Scientist: The target is a heparinase II/III domain-containing protein: GGLESVTASHDGYLSAFGLVHERGIGVLNGGRMIRGRDRLSRTDGSDPEAGDTGVAVARFHIHPAVAIRQNSAREIFLTAPDGEIWLFACQDGELAVEEDIFFADPSGIRASQQLTVTFAIAQQPEIQWTFSRAN

The starting minibinder is: MLFLDRFNLSTYIIIAVMDGETEGVYQVLLFDSKTNDFYLMEIPAEEIDDFTEEDFEKAPKTKLKR

Predicted complex (target, then binder):
Amino acid sequence: GGLESVTASHDGYLSAFGLVHERGIGVLNGGRMIRGRDRLSRTDGSDPEAGDTGVAVARFHIHPAVAIRQNSAREIFLTAPDGEIWLFACQDGELAVEEDIFFADPSGIRASQQLTVTFAIAQQPEIQWTFSRAN
Amino acid sequence: MLFLDRFNLSTYIIIAVMDGETEGVYQVLLFDSKTNDFYLMEIPAEEIDDFTEEDFEKAPKTKLKR
């Protein structure tokens, strides 16, 4: 489709489009949950133009040793090497698992994965997501 | 994207590396499974490809409030 990760995934490019990215992160449930909020706004704090056809992508780059399994359209399980399991959940936008590259590992280049949340800037300028312990 | 191997980083698990809200900065979400505490560490984008274990050990880590 016409969905591209132009503004939210580029270092420094949001300001060229007149947009500001704000992120809030909180810890809940005694340390068992992180809730994040990502919002795109114009520099005066107002929502983006209603006619803006831009698409943003929030990217969560995951370490290669973490096993990833998408459970549903809205839920992705992350299993750490020590057996700890985390659930990533996002009710906003479109959630996917995509290819990635991990380069700074002393053993060289390793294939890895990233989580992406794709959202239409004008229609949904704010997304909320969580990482929570599943075990 | 460049990540540090968690086995070389003592007790921290890197949950995710995110594009930061400030241009030219990545935000690294860290978890300490022994204390169940989360930390946020910021890395300038120009440094991420060369970020070493020593850089990680010295970098400020902000504990996220429960």

All structures and outcomes here come from computation, not experiment.

The first round mutates the binder with N36L and K65F. Asn36 hydrogen-bonds to target Arg133, and Lys65 grazes target Val27. Does binding drop?

Colleague: Yes, predicted binding drops. The variant cannot be placed reliably. Leucine cannot make asparagine's hydrogen bond, but either mutation could be responsible.

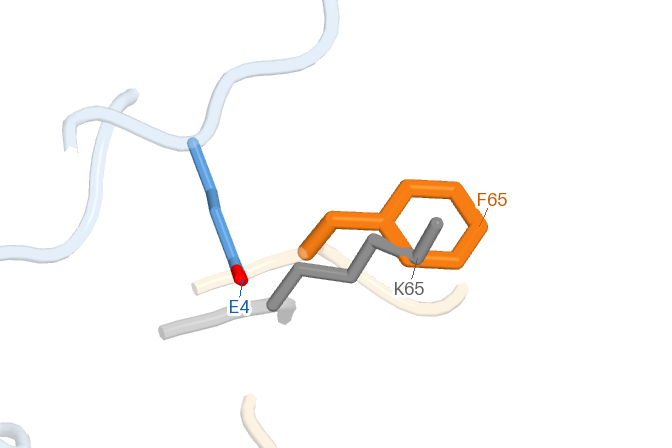
K65F near target Glu4, with the old side chain gray, the new one orange and target residues blue. The close-ups each come from a single predicted structure, whose polar contacts are dashed; a bond that most other predictions lack is treated as absent in the text.

Scientist: Binder Ile15, on the first strand, rests against target Phe131. Does I15L make a better binder?

Colleague: Yes, a far better one in the prediction, so it is kept. Leu15 meets target Trp86, while binder Val17, Tyr26 and Ile48 gain contact with target Phe102. Moving the side chain's branch point outward may let the strand settle more snugly.

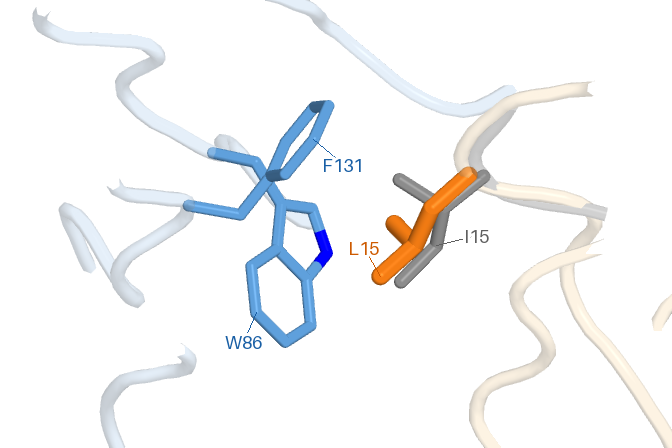
I15L with target Trp86 and Phe131.

Scientist: Binder Met18 lies against target Arg23, Phe60 and Trp129, Gly20 skims target His10, His21 and Arg23, and Phe38 covers target Val27, Gly31, Ile34 and Trp86. After M18D, G20D and F38L, does binding go down?

Colleague: Yes, modelled binding goes down sharply, and no convincing pose emerges. Added charge and reduced hydrophobic bulk may both contribute.

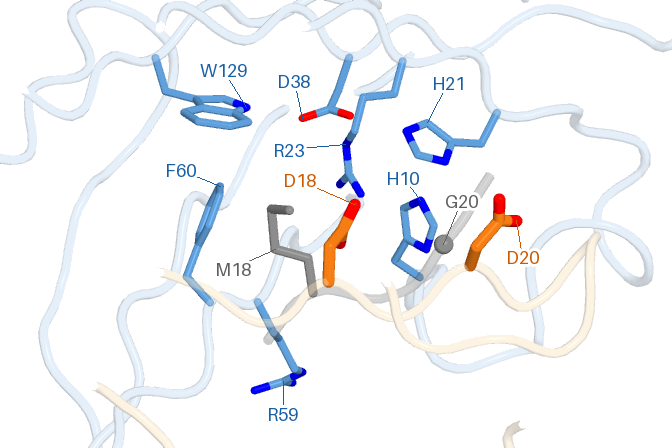
M18D and G20D overlaid on the earlier pose, near target His21, Arg23, Phe60 and Trp129.

Scientist: Binder Glu21 contacts target Glu22 and Arg23, hydrogen-bonding to the latter's backbone. Phe31 touches target Trp86, and Lys65 brushes target Val27. Would E21K, F31Y and K65Y change binding?

Colleague: Yes, it is predicted to be much weaker. Both tyrosines keep the old contacts, but Lys21 only grazes target Asp11 and His21. Losing touch with Arg23 is a plausible cause, though not isolated.

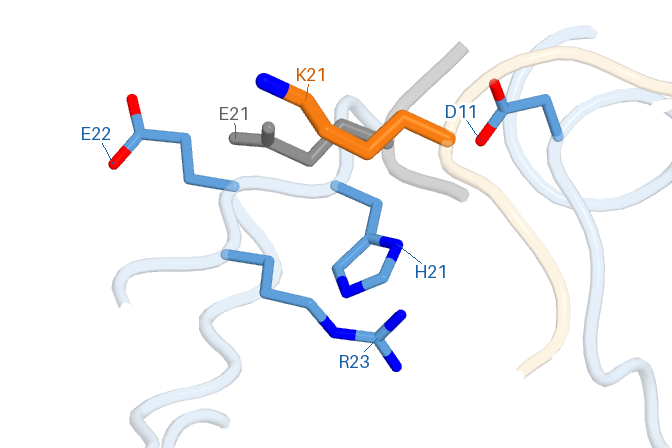
E21K with target Asp11, His21, Glu22 and Arg23.

Scientist: Judge S33T with F38H. Binder Ser33 just reaches target Glu84, and Phe38, on the third strand, covers the patch around target Ile34 and Trp86. Does binding drop?

Colleague: Yes, computed binding drops steeply. Thr33 has no lasting contact, His38 retains only target Val27, and the binder shifts, losing contacts elsewhere. Histidine is probably too small and polar for this patch, though S33T may contribute.

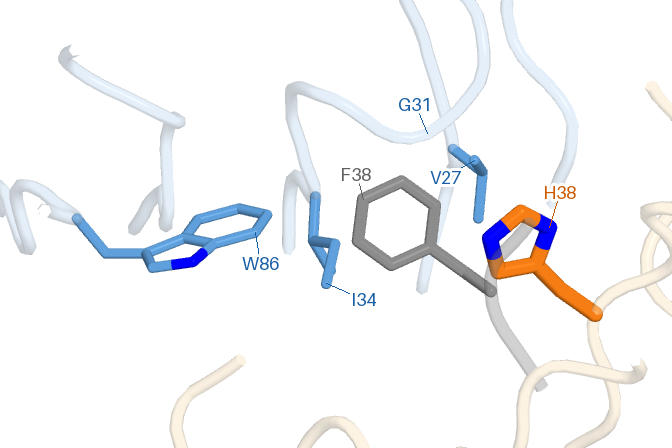
F38H with target Val27, Gly31, Ile34 and Trp86.

Scientist: E21N alone replaces the binder's loop glutamate beside target Glu22 and Arg23. Does it beat the best design so far?

Colleague: No, it is predicted to be a poorer binder. Asn21 touches target His10 and hydrogen-bonds to target His21, and binder Asp19 reaches target Arg59. These gains apparently fail to replace the hold on Arg23.

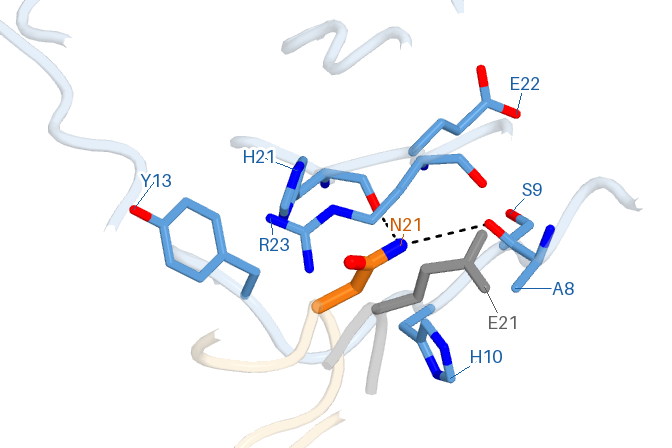
E21N with target His10, His21, Glu22 and Arg23.

Scientist: Binder Met1 touches target Phe102, Ala104 and Ile109, Leu9 has no regular partner, and Glu23 meets target Gly12 and hydrogen-bonds to target Ser15. After M1L, L9R and E23R, does binding go down?

Colleague: Yes, predicted binding goes far down. Without a dependable pose, the contacts cannot tell us which loop mutation matters.

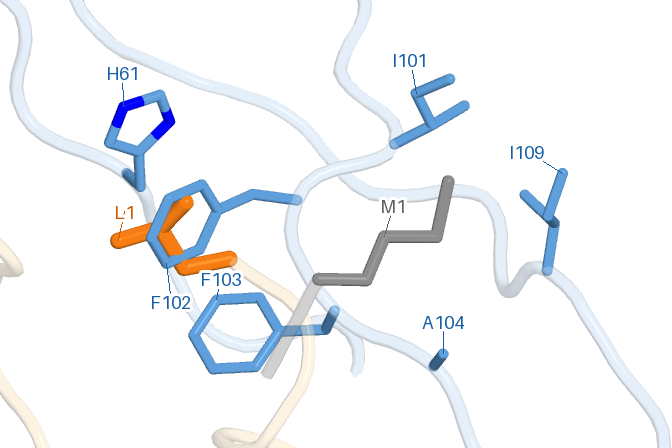
M1L overlaid on the earlier pose, near target Phe102, Ala104 and Ile109.

Scientist: Binder Leu4 skims target His63, Ala104 and Arg110, while Glu21 holds target Glu22 and Arg23. Would a variant with L4M and E21V bind any differently?

Colleague: Yes, more strongly in the model, and both carry forward. Met4 touches target Phe103 and makes a backbone hydrogen bond to target His63. Val21 lies against target His21 and Arg23, and binder Asp19 pairs backbones with target Arg59. Unlike lysine and asparagine, valine preserves contact with Arg23, which may help, but neither mutation earns sole credit.

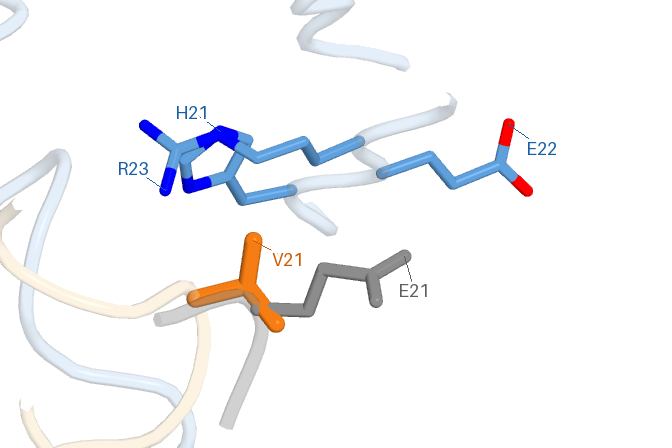
E21V with target His21, Glu22 and Arg23.

Scientist: Judge E23S with L29K. Binder Glu23 now grazes target His10 and Gly12, and Leu29, on the second strand, nestles among target Ile34, Trp129 and Phe131. Does binding drop?

Colleague: Yes, expected binding drops heavily, with no trustworthy placement. Burying a charge among hydrophobic residues seems the likelier cause.

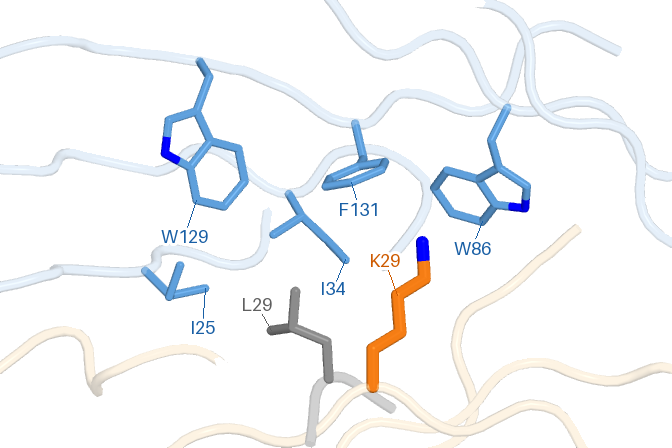
L29K with target Ile34, Trp129 and Phe131.

Scientist: Binder Phe7 touches target His63, Val66, Ala80 and Pro81, and Phe38's patch now includes target Met33. Do F7L and F38M make a better binder?

Colleague: No, a far poorer one by prediction. Leu7 loses target Ala80, and Met38 keeps only target Val27 and Ile34. Thinner hydrophobic packing at either site could explain it.

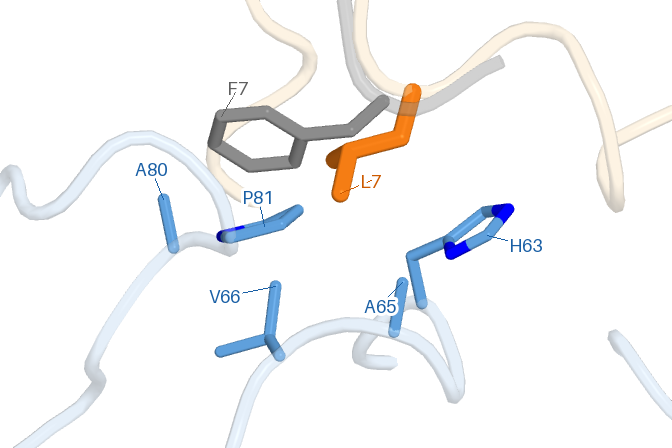
F7L with target His63, Val66, Ala80 and Pro81.

Scientist: Binder Val17 pairs backbones with target His61 and touches target Phe102 and Phe103, while Glu23 skims target His10 and Gly12. After V17N and E23S, does binding go down?

Colleague: Yes, modelled binding goes down greatly, leaving the pose uncertain. Polar asparagine probably suits those rings badly, although E23S is not ruled out.

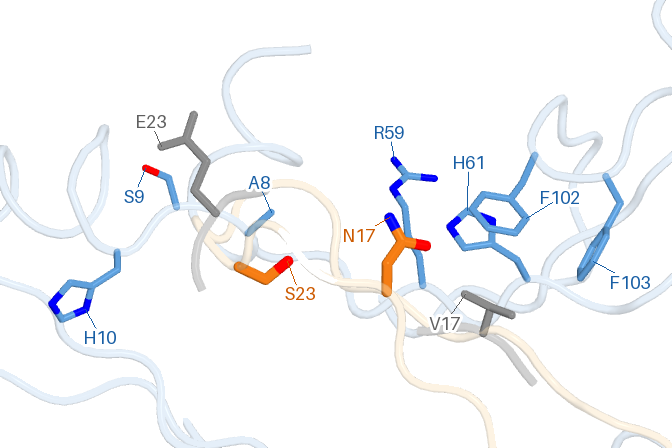
V17N and E23S overlaid on the earlier pose, near target His10, His61, Phe102 and Phe103.

Scientist: Binder Phe7 sits against the target loops bearing His63 and Pro81, while Thr22 and Asp49 lack stable target contacts. Would F7L, T22E and D49H change binding?

Colleague: Yes, it is predicted to strengthen, so all three stay. Leu7 keeps phenylalanine's partners, adding target Ala65 and a backbone hydrogen bond to target His63. His49 reaches target Phe102, while Glu22 stays unengaged. The credit cannot be divided, but leucine's acceptance here points to F38M as the earlier problem.

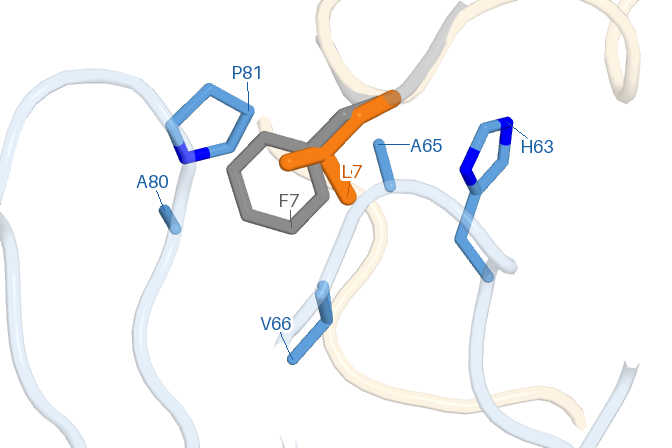
F7L with target His63, Ala65, Val66, Ala80 and Pro81.

Scientist: Judge Q27I. Binder Gln27, on the second strand, hydrogen-bonds to target Arg23. Does binding drop?

Colleague: Yes, computed binding drops sharply. Ile27 meets target Ile25, but the pose moves, and binder Leu7 loses its hydrogen bond and its contact with target Val66 and Ala80. Glutamine's polar link probably helps align the binder.

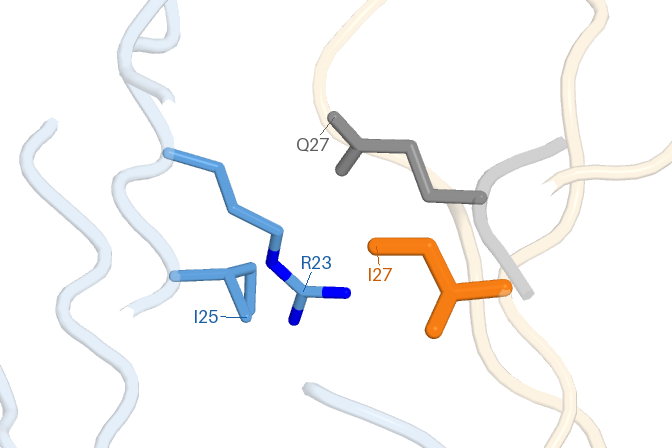
Q27I with target Arg23 and Ile25.

Scientist: Binder Asp5, in a loop, only brushes target His63 and Arg110. Does D5T improve on the best design so far?

Colleague: No, it is predicted to bind far more poorly. Thr5 touches target Ala104, but binder Met4 loses target Phe103, and Val17 loses target Phe102 and Phe103. Aspartate may help shape this loop.

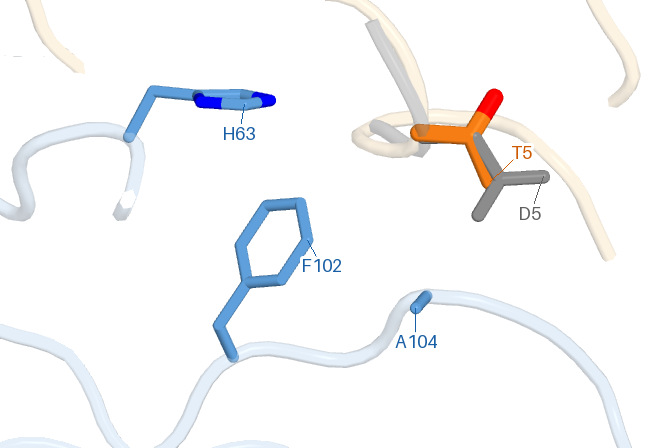
D5T with target His63, Phe102 and Ala104.

Scientist: After D5H, at that same lightly engaged position, does binding go down?

Colleague: Yes, predicted binding goes far down. His5 finds no lasting partner, and binder Met4, Leu7 and Val17 lose some packing. Both replacements disturb other contacts, suggesting a structural role for aspartate.

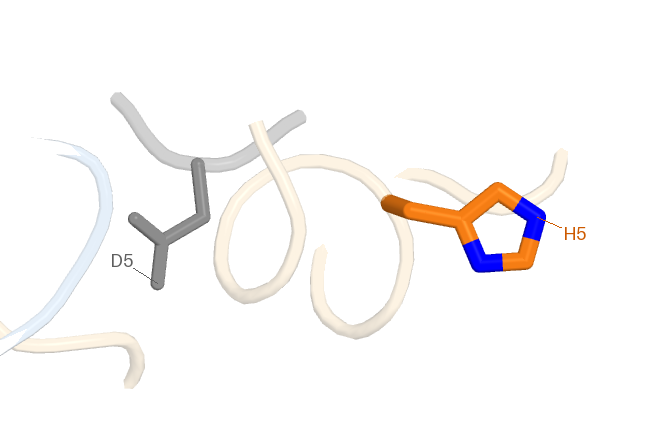
D5H, with the old binder overlaid on the new pose.

Scientist: Binder Ala16, on the first strand, rests against target Phe131. Would A16Y bind any differently?

Colleague: Yes, much more weakly in the model, with no credible pose. There is probably no room for a ring.

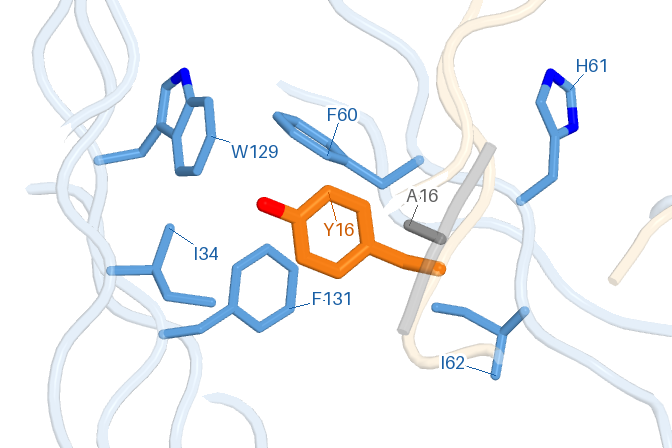
A16Y with target Phe60, Trp129 and Phe131.

Scientist: Which design is best overall?

Colleague: The one carrying L4M, F7L, I15L, E21V, T22E and D49H, predicted to bind far better than the start: MLFMDRLNLSTYIILAVMDGVEEGVYQVLLFDSKTNDFYLMEIPAEEIHDFTEEDFEKAPKTKLKR

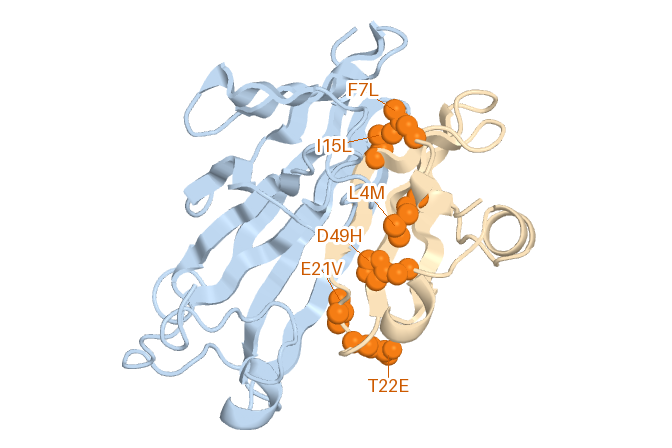
The final complex, with the target pale blue, the binder pale orange and changed side chains as orange spheres.

Scientist: What does this target want from a binder?

Colleague: The predictions favor a closely fitted hydrophobic sheet. Binder Leu15, Ala16, Met18, Leu29, Phe31 and Phe38 cover the surface around target Ile34, Trp86, Trp129 and Phe131, with leucine preferred at 15, a small side chain at 16 and probably phenylalanine at 38. Binder Val17 pairs backbones with target His61 and joins Met4, Tyr26, Ile48 and His49 around target Phe102. In the loops, nonpolar Leu7 and Val21 sit by target His63 and Arg23, respectively.

They also favor retaining the binder's polar supports: Gln27 for target Arg23, Asp5 despite its faint contact, and possibly Asn36 for target Arg133. Avoid bulk at binder position 16 and, on the less certain evidence of combined mutations, polar or charged side chains at 17, 18, 29 and 38.